Target, an OmpA/MotB family protein from Hyphomicrobiales: MFREGSKYPYEATRRLLAKMAPILARLPNRIHVTGHTTGGQRTASTPYSTWNLSADRANVVRHILSEYGVPHDQFFGVTGKADIEPLFPNDPNLIANRRVEILLMAEAPPLPPSLSP

Starting binder, a nanobody (both chains are numbered sequentially): QVQLVESGGGLVQAGGSLRLSCAASGRTSSIASMGWFRQAQGKEREFVATISRLVGLTYYTNSVKGRFTISRDDATNTVYLQMNSLKPEDTAIYYCAADRTIVIEFGGFNLGVDYWGQGTQVTVSS

In silico complex, binder last:
């Protein structure tokens, strides 16, 4: 999906997001985009940390989804988690830990009538 | 919030087939992925297959590729696992799993499960 150390997705991933965006846009759920990296991408000598990379990957995904039709108000948030939530904790360098997750938020409960538009 | 109910387990001879079902009920609007895990006696629970709701992406563990097929019916919030060419090593408790996330990384493997079913036993005799 992403080259090691890059926030920009491969073309196949971009095409998947483009197909996904109009489907997401029809759902009542707001969405939260979270990026993750492997532990092997840490570097002590650069200001561009795994926190930056994971957050940037999440935001690039958000941007592509928005570009293909997900409205601004449907996004709940964008989060970088660096390498602190590995999918496979016993192998922190496994490439599958490098991922972007799209969370479908629970629907909000109905507002009281005095607060409804 | 979400309840998962499995069915379709049982005893089958090696080379045979079974079809597992998992029906989701409750607040299912946030379910983005459903799938199956299994746990053989004395082993850790392992991933088997997953399917995303929105675009139908499927992922399989290597030992079941070509033999198992996951599918879904969005109208009933039900997923199926068609298990063909069963082997004795497929014997396990099979758990339905559901998650609120779509993982868009290559591999599609998700261990961060939000909801589990109670499990259904599959026994493959030689």
């Amino acid at each position: 999906m992403f080259r090691e150390g890059s926030k920009y997705p491969y073309e196949a991933t971009r095409r998947l997001l483009a197909k996904m965006a109009p489907i997401l846009a029809r759902l009542p759920n707001r969405i939260h985009v979270t990026g993750h990296t492997t532990g092997g991408q840490r570097t002590a000598s650069t200001p561009y940390s795994t926190w930056n990379l994971s957050a940037d990957r999440a935001n690039v995904v958000r941007h592509i989804l928005s570009e293909y039709g997900v409205p601004h108000d449907q996004f709940f948030g964008v989060t970088g988690k660096a390498d602190i939530e590995p999918l496979f904790p016993n192998d922190p360098n496994l490439i599958a830990n490098r991922r972007v997750e799209i969370l479908l938020m629970a629907e909000a409960p109905p507002l009281p009538p005095s607060l409804s538009p | 919030q979400v309840q998962l109910v499995e069915s379709g387990g049982g005893l089958v001879q090696a080379g045979g087939s079974l079809r597992l079902s998992c029906a989701a009920s409750g607040r299912t609007s946030s379910i983005a992925s459903m799938g199956w895990f299994r746990q053989a006696q004395g082993k850790e629970r392992e991933f088997v297959a997953t399917i995303s709701r929105l675009v139908g992406l499927t992922y399989y563990t290597n030992s079941v590729k070509g033999r198992f097929t996951i599918s879904r019916d969005d109208a009933t919030n039900t997923v199926y696992l068609q298990m063909n060419s069963l082997k004795p090593e497929d014997t396990a408790i099979y758990y339905c799993a559901a998650d609120r996330t779509i993982v868009i990384e290559f591999g599609g493997f998700n261990l961060g499960v939000d909801y589990w079913g109670q499990g259904t036993q599959v026994t493959v005799s030689s």

All structures and binding outcomes here are predictions drawn from modeled interfaces, not measurements.

## Mutant 1

Q: The starting binder cannot be placed reliably on the target, so its CDR3 residues I104 and E105 have no known partners. Does I104W+E105M improve predicted binding?

A: No, it is predicted to bind worse. The mutant cannot be placed reliably either, so contacts offer no explanation. The starting design remains the incumbent.

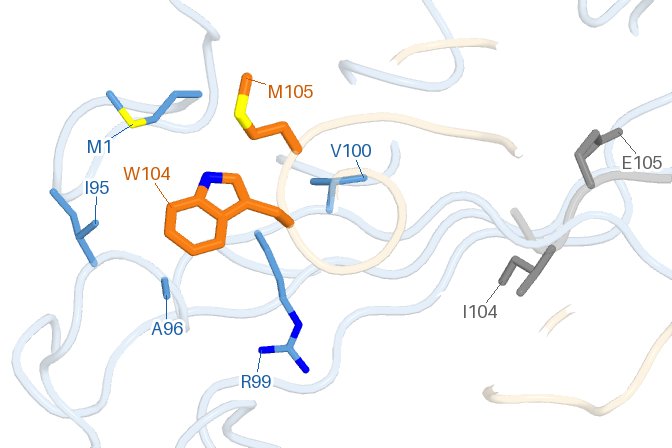
I104W+E105M near target M1, R99 and V100, with the old binder laid onto the new pose; old side chains are gray, new ones orange and target residues blue. Here and below, any dashes link polar atoms that lie close in one sampled model; the text goes by what most predictions agree on, which may be fewer bonds.

## Mutant 2

Q: Binder L54 in CDR2 and D99 in CDR3 likewise lack defined contacts. Should L54I+D99S bind worse than the incumbent?

A: No, it should bind better, and it becomes the incumbent. A credible pose emerges, with I54 against target M20, I23 and L24, while S99 finds no lasting partner. Isoleucine plausibly suits this greasy helix face, though removing the charge at 99 may also contribute.

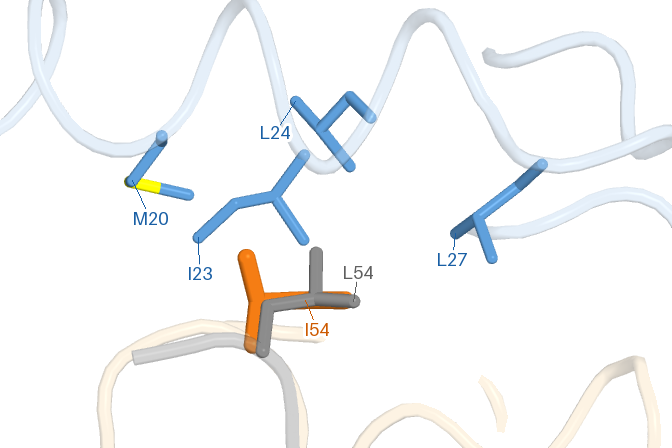
L54I with target M20, I23, L24 and L27.

## Mutant 3

Q: In CDR3, T101 rests on target E101, while E105 hydrogen-bonds to the backbone of target M1 and F2 and touches R98 and R99. Does T101R+E105F make a weaker binder?

A: It is predicted to be about equivalent, so the incumbent stays. R101 forms a salt bridge with target E101 and reaches L103. F105 lies against target A96 and R99 but cannot make the old hydrogen bonds. Gains and losses may cancel.

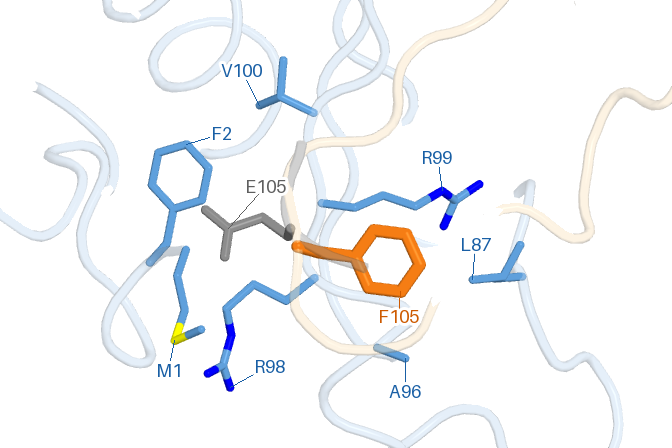
E105F with target M1, F2, A96, R98 and R99.

## Mutant 4

Q: In CDR1, S30 hydrogen-bonds to target N29 and the backbone of M105 and A106, and A32 sits against target L104. Does S30T+A32R hold on as well as before?

A: No, its predicted hold is far weaker, and it is dropped. The model no longer settles on a pose. A long, charged arginine probably fits poorly where alanine meets a leucine, although S30T may share the blame.

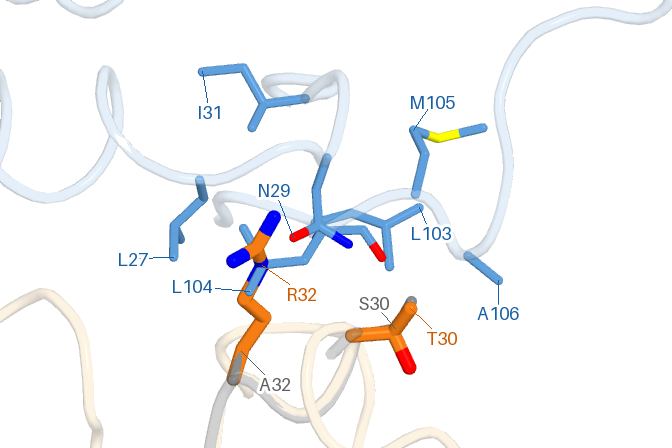
S30T+A32R laid onto the earlier pose, near target N29, L104, M105 and A106.

## Mutant 5

Q: Binder T101 touches target E101. Binder I102 contacts target M20 and pairs backbone to backbone with target I102. Estimate whether T101Y+I102G improves, impairs or maintains binding.

A: It likely impairs binding severely, and the incumbent stays. No dependable pose remains. Glycine removes a hydrophobic side chain and may loosen the pairing with the target's strand, while tyrosine could add crowding.

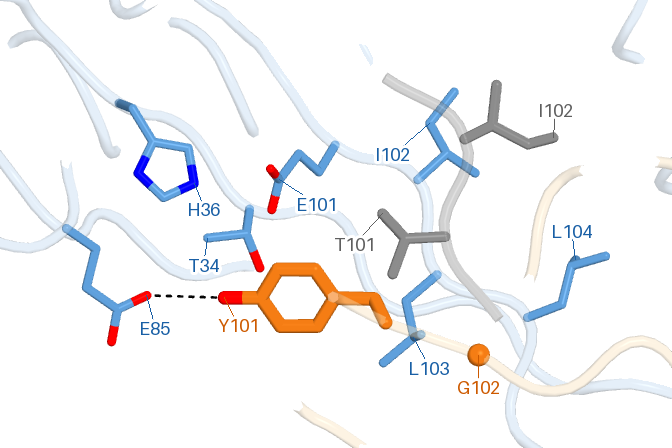
T101Y+I102G with target E101, I102, L103 and L104.

## Mutant 6

Q: Binder E105 still bonds to the backbone of target M1 and F2, and neighboring F106 touches target A96. How does E105T+F106E change predicted affinity?

A: Predicted affinity rises, and both mutations are carried forward. T105 hydrogen-bonds to the backbone of target A96 and R98 and leans on R99, while E106 meets target I95. A short hydroxyl side chain seems suited to the backbone here, but neither mutation is tested alone.

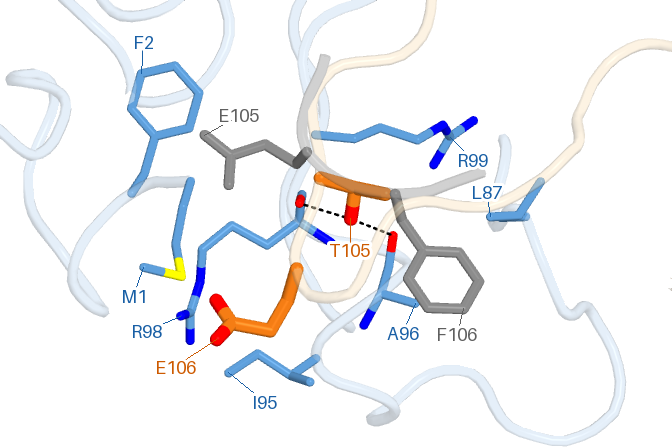
E105T+F106E with target I95, A96, R98 and R99.

## Mutant 7

Q: Binder I54 lies on target M20, I23 and L24, and binder I104 shares a backbone hydrogen bond with target V100. Does I54P+I104N improve predicted binding?

A: No, predicted binding is far worse, so it is discarded. Its placement becomes uncertain. Proline may distort CDR2 at the helix, and asparagine puts a polar group into hydrophobic surroundings; either could be responsible.

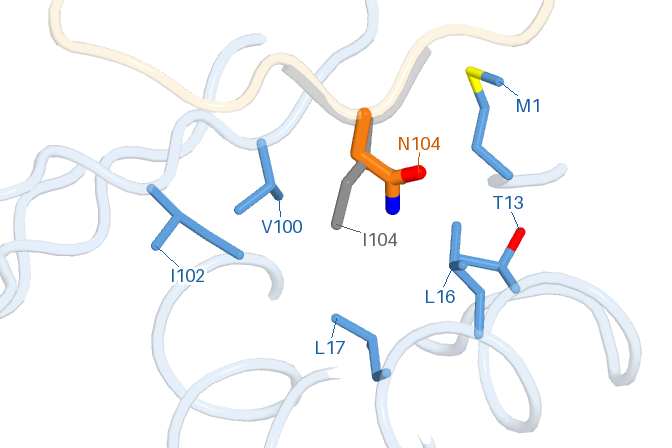
I104N with target M1, L17, V100 and I102.

## Mutant 8

Q: G112, late in the binder's CDR3, makes no consistent target contact. Should G112L bind worse than the incumbent?

A: No, it should bind far better, and it takes over as incumbent. L112 packs against target L87 and E101. This single mutation earns the credit, probably by covering surface that glycine leaves bare.

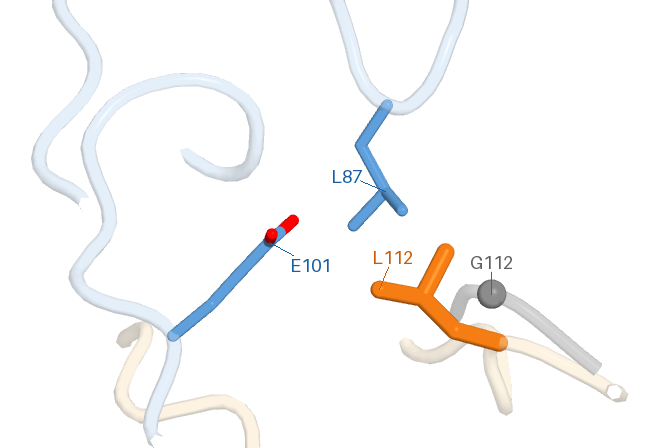
G112L with target L87 and E101.

## Mutant 9

Q: Binder I104 now nestles against target M1 and L17 while bonding to the backbone of V100. Does I104L weaken binding?

A: Predicted binding is essentially equivalent, and I104 stays. Leucine keeps the same contacts, and binder E106 gains a hydrogen bond to the backbone of target F2. The site appears to accept either branching pattern in a hydrophobic residue of this size.

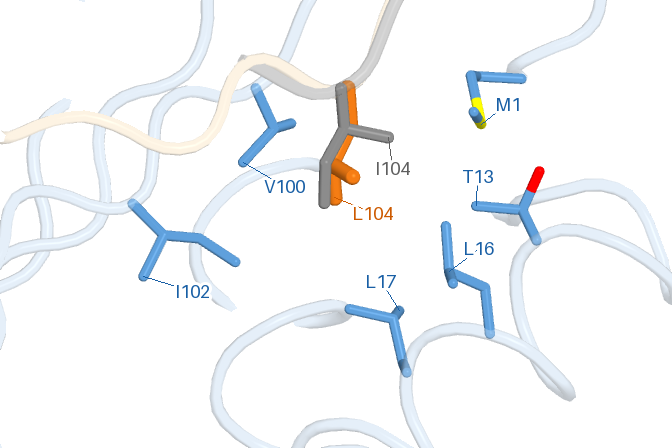
I104L with target M1, L17 and V100.

## Mutant 10

Q: In CDR3, G107 has no regular partner and L112 covers target L87 and E101. Does G107N+L112R hold the target as well as before?

A: No, it is predicted to hold less well and is set aside. N107 only grazes target I95 and A96. R112 forms a salt bridge with target E101 but leaves L87. Binder V103 gains contact with target E101, while binder T105 loses its bond to R98. The charge pair may not repay the lost hydrophobic packing, though G107N could also hurt.

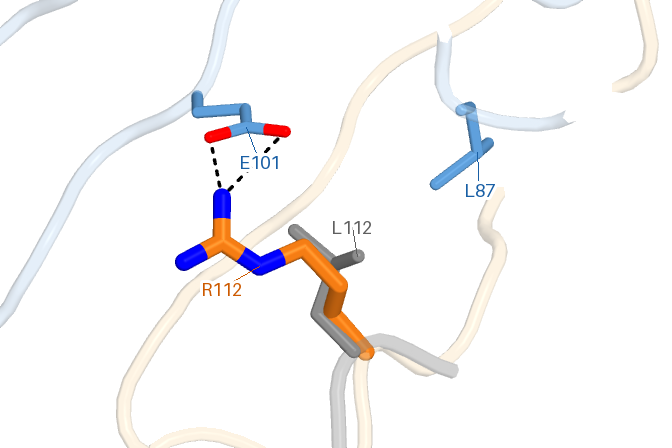
L112R with target L87 and E101.

## Mutant 11

Q: V103 in the binder's CDR3 lies against target R99. Estimate whether V103I improves, impairs or maintains binding.

A: It likely maintains binding, and the incumbent stays. I103 also rests on target R99, while binder N110 loses contact with target L87. The extra carbon finds no new partner and seems to add little.

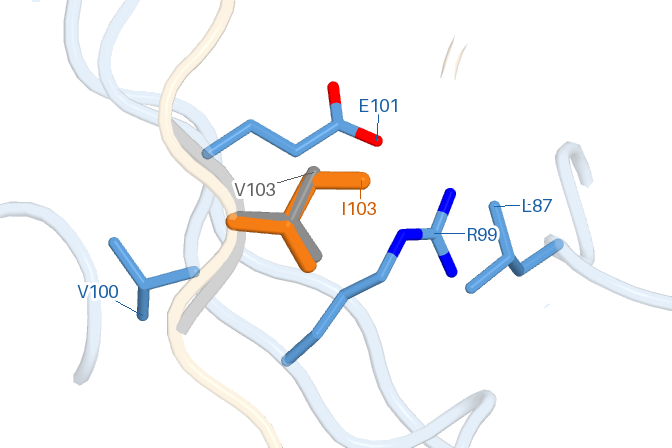
V103I with target L87, R99 and E101.

## Mutant 12

Q: In CDR1, I31 just brushes target L104 and A32 packs against it. How does I31Y+A32I change predicted affinity?

A: Predicted affinity falls, so neither mutation is kept. The larger residues touch target L104 much as before, and binder S30 loses its hydrogen bond to target N29. Added bulk may shift the loop without improving its fit.

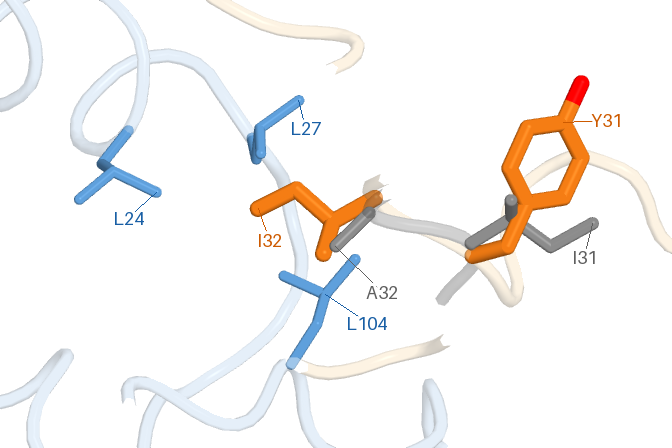
I31Y+A32I with target L24, L27 and L104.

## Mutant 13

Q: Binder S30 hydrogen-bonds to target N29 and the backbone of A106, and binder T101 contacts target E101. Does S30N+T101S improve predicted binding?

A: No, it is predicted to bind worse and is dropped. N30 trades the hydrogen bonds for contact with target L104. S101, lacking threonine's methyl group, leaves target E101 and only skims I102 and L103. Both losses could matter.

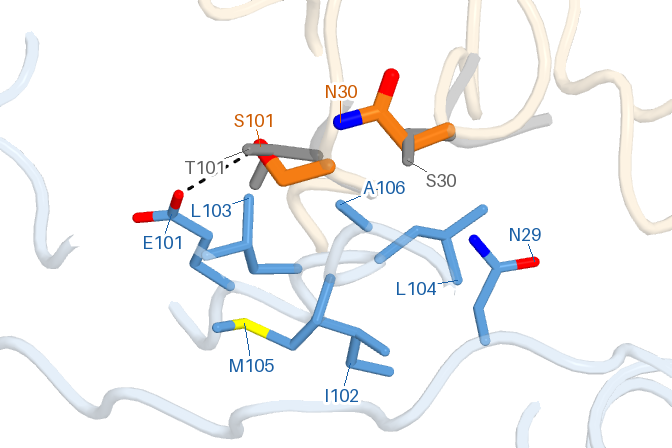
S30N+T101S with target N29, E101, L104 and A106.

## Mutant 14

Q: In CDR2, V55 touches target M20 and L57 makes glancing contact with target L16. Should V55T+L57D bind worse than the incumbent?

A: No, it should bind better, and it becomes the incumbent. T55 rests against target K19, and D57 forms a salt bridge with that lysine. Polar residues plausibly suit this charged edge of the helix, though their separate shares are unknown. The gain comes despite binder S30 losing its bond to target N29.

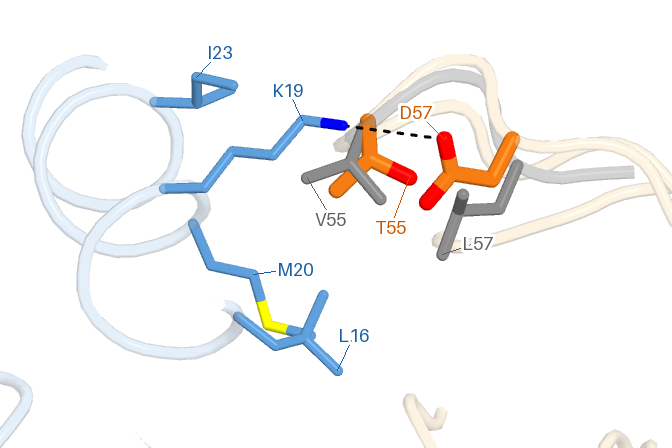
V55T+L57D with target L16, K19 and M20.

## Mutant 15

Q: Binder S30 now lies against target L104, while S52 in CDR2 has no stable target contact. Does S30T+S52H make a weaker binder?

A: Yes, it is predicted to be weaker, and the incumbent stays. T30 touches target A106 instead, and H52 still finds no partner. These contacts do not clearly explain the decline.

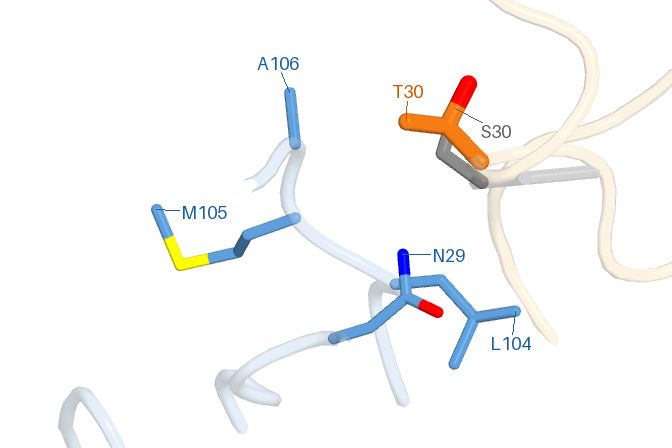
S30T with target N29, L104, M105 and A106.

## Mutant 16

Q: Binder T55 touches target K19, and binder I104 contacts target M1 and L17 while pairing with V100. Does T55I+I104S hold on as well as before?

A: No, its modeled hold is far weaker, and it is discarded. I55 shifts to target L16 and M20. S104 keeps the backbone bond and target M1 but loses L17. Binder D57 loses its salt bridge, and binder T105 and N110 lose contact with target R99 and F88, respectively. Backbone pairing alone may be insufficient at 104, although the disturbance around target K19 could be just as costly.

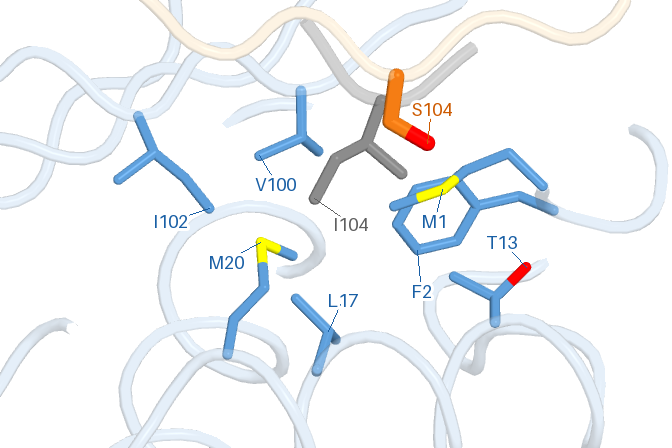
I104S with target M1, L17 and V100.

## Mutant 17

Q: Binder T101 still packs against target E101. Estimate whether T101A improves, impairs or maintains binding.

A: It likely impairs binding, so T101 stays. Alanine touches target L103 but no longer E101. This single mutation suggests that a side chain able to reach the glutamate is useful, in keeping with the arginine and serine mutants.

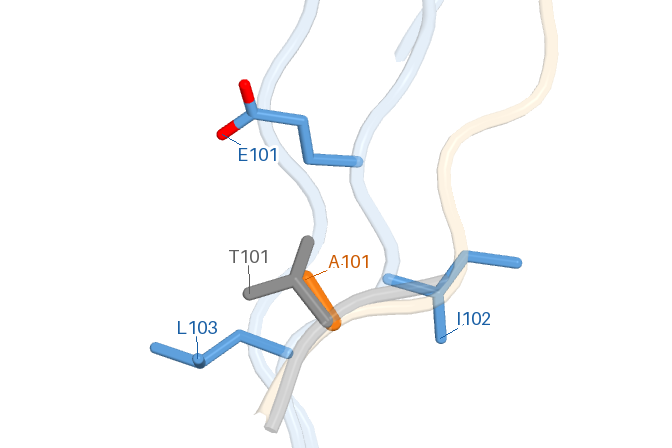
T101A with target E101, I102 and L103.

## What the target wants

The best design is mutant 14, carrying L54I+V55T+L57D+D99S+E105T+F106E+G112L. It is predicted to bind far better than the start, with moderate confidence in its interface.

Final binder: QVQLVESGGGLVQAGGSLRLSCAASGRTSSIASMGWFRQAQGKEREFVATISRITGDTYYTNSVKGRFTISRDDATNTVYLQMNSLKPEDTAIYYCAASRTIVITEGGFNLLVDYWGQGTQVTVSS

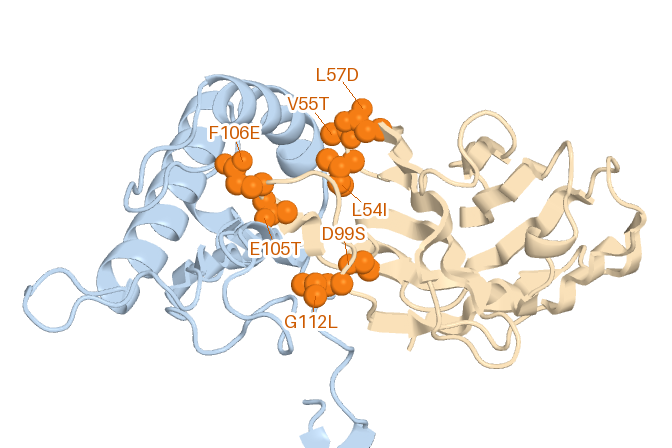
The final complex, with the target pale blue, the binder pale orange and side chains that differ from the start as orange spheres.

The predictions favor a CDR3 running along the target's strand, with binder R100, I102 and I104 bonding backbone to backbone with target L104, I102 and V100, respectively. They favor hydrophobic side chains on this stretch: isoleucine at binder 102, and isoleucine or leucine at 104. Threonine suits 101, and either valine or isoleucine suits 103. Further along, T105 reaches the target's backbone and E106 meets target M1 and I95. Leucine at binder 112, against target L87 and E101, gives the clearest single gain.

In CDR2, the models favor isoleucine at 54 on the helix's hydrophobic face, with T55 and D57 beside target K19. In CDR1, they favor keeping S30 and A32 small next to target L104.

The predictions argue against alanine at binder 101. Less certainly, because these mutations come in pairs, they argue against bulk in CDR1, proline at 54, glycine at 102, polar residues at 104, and trading the leucine at 112 for a salt bridge.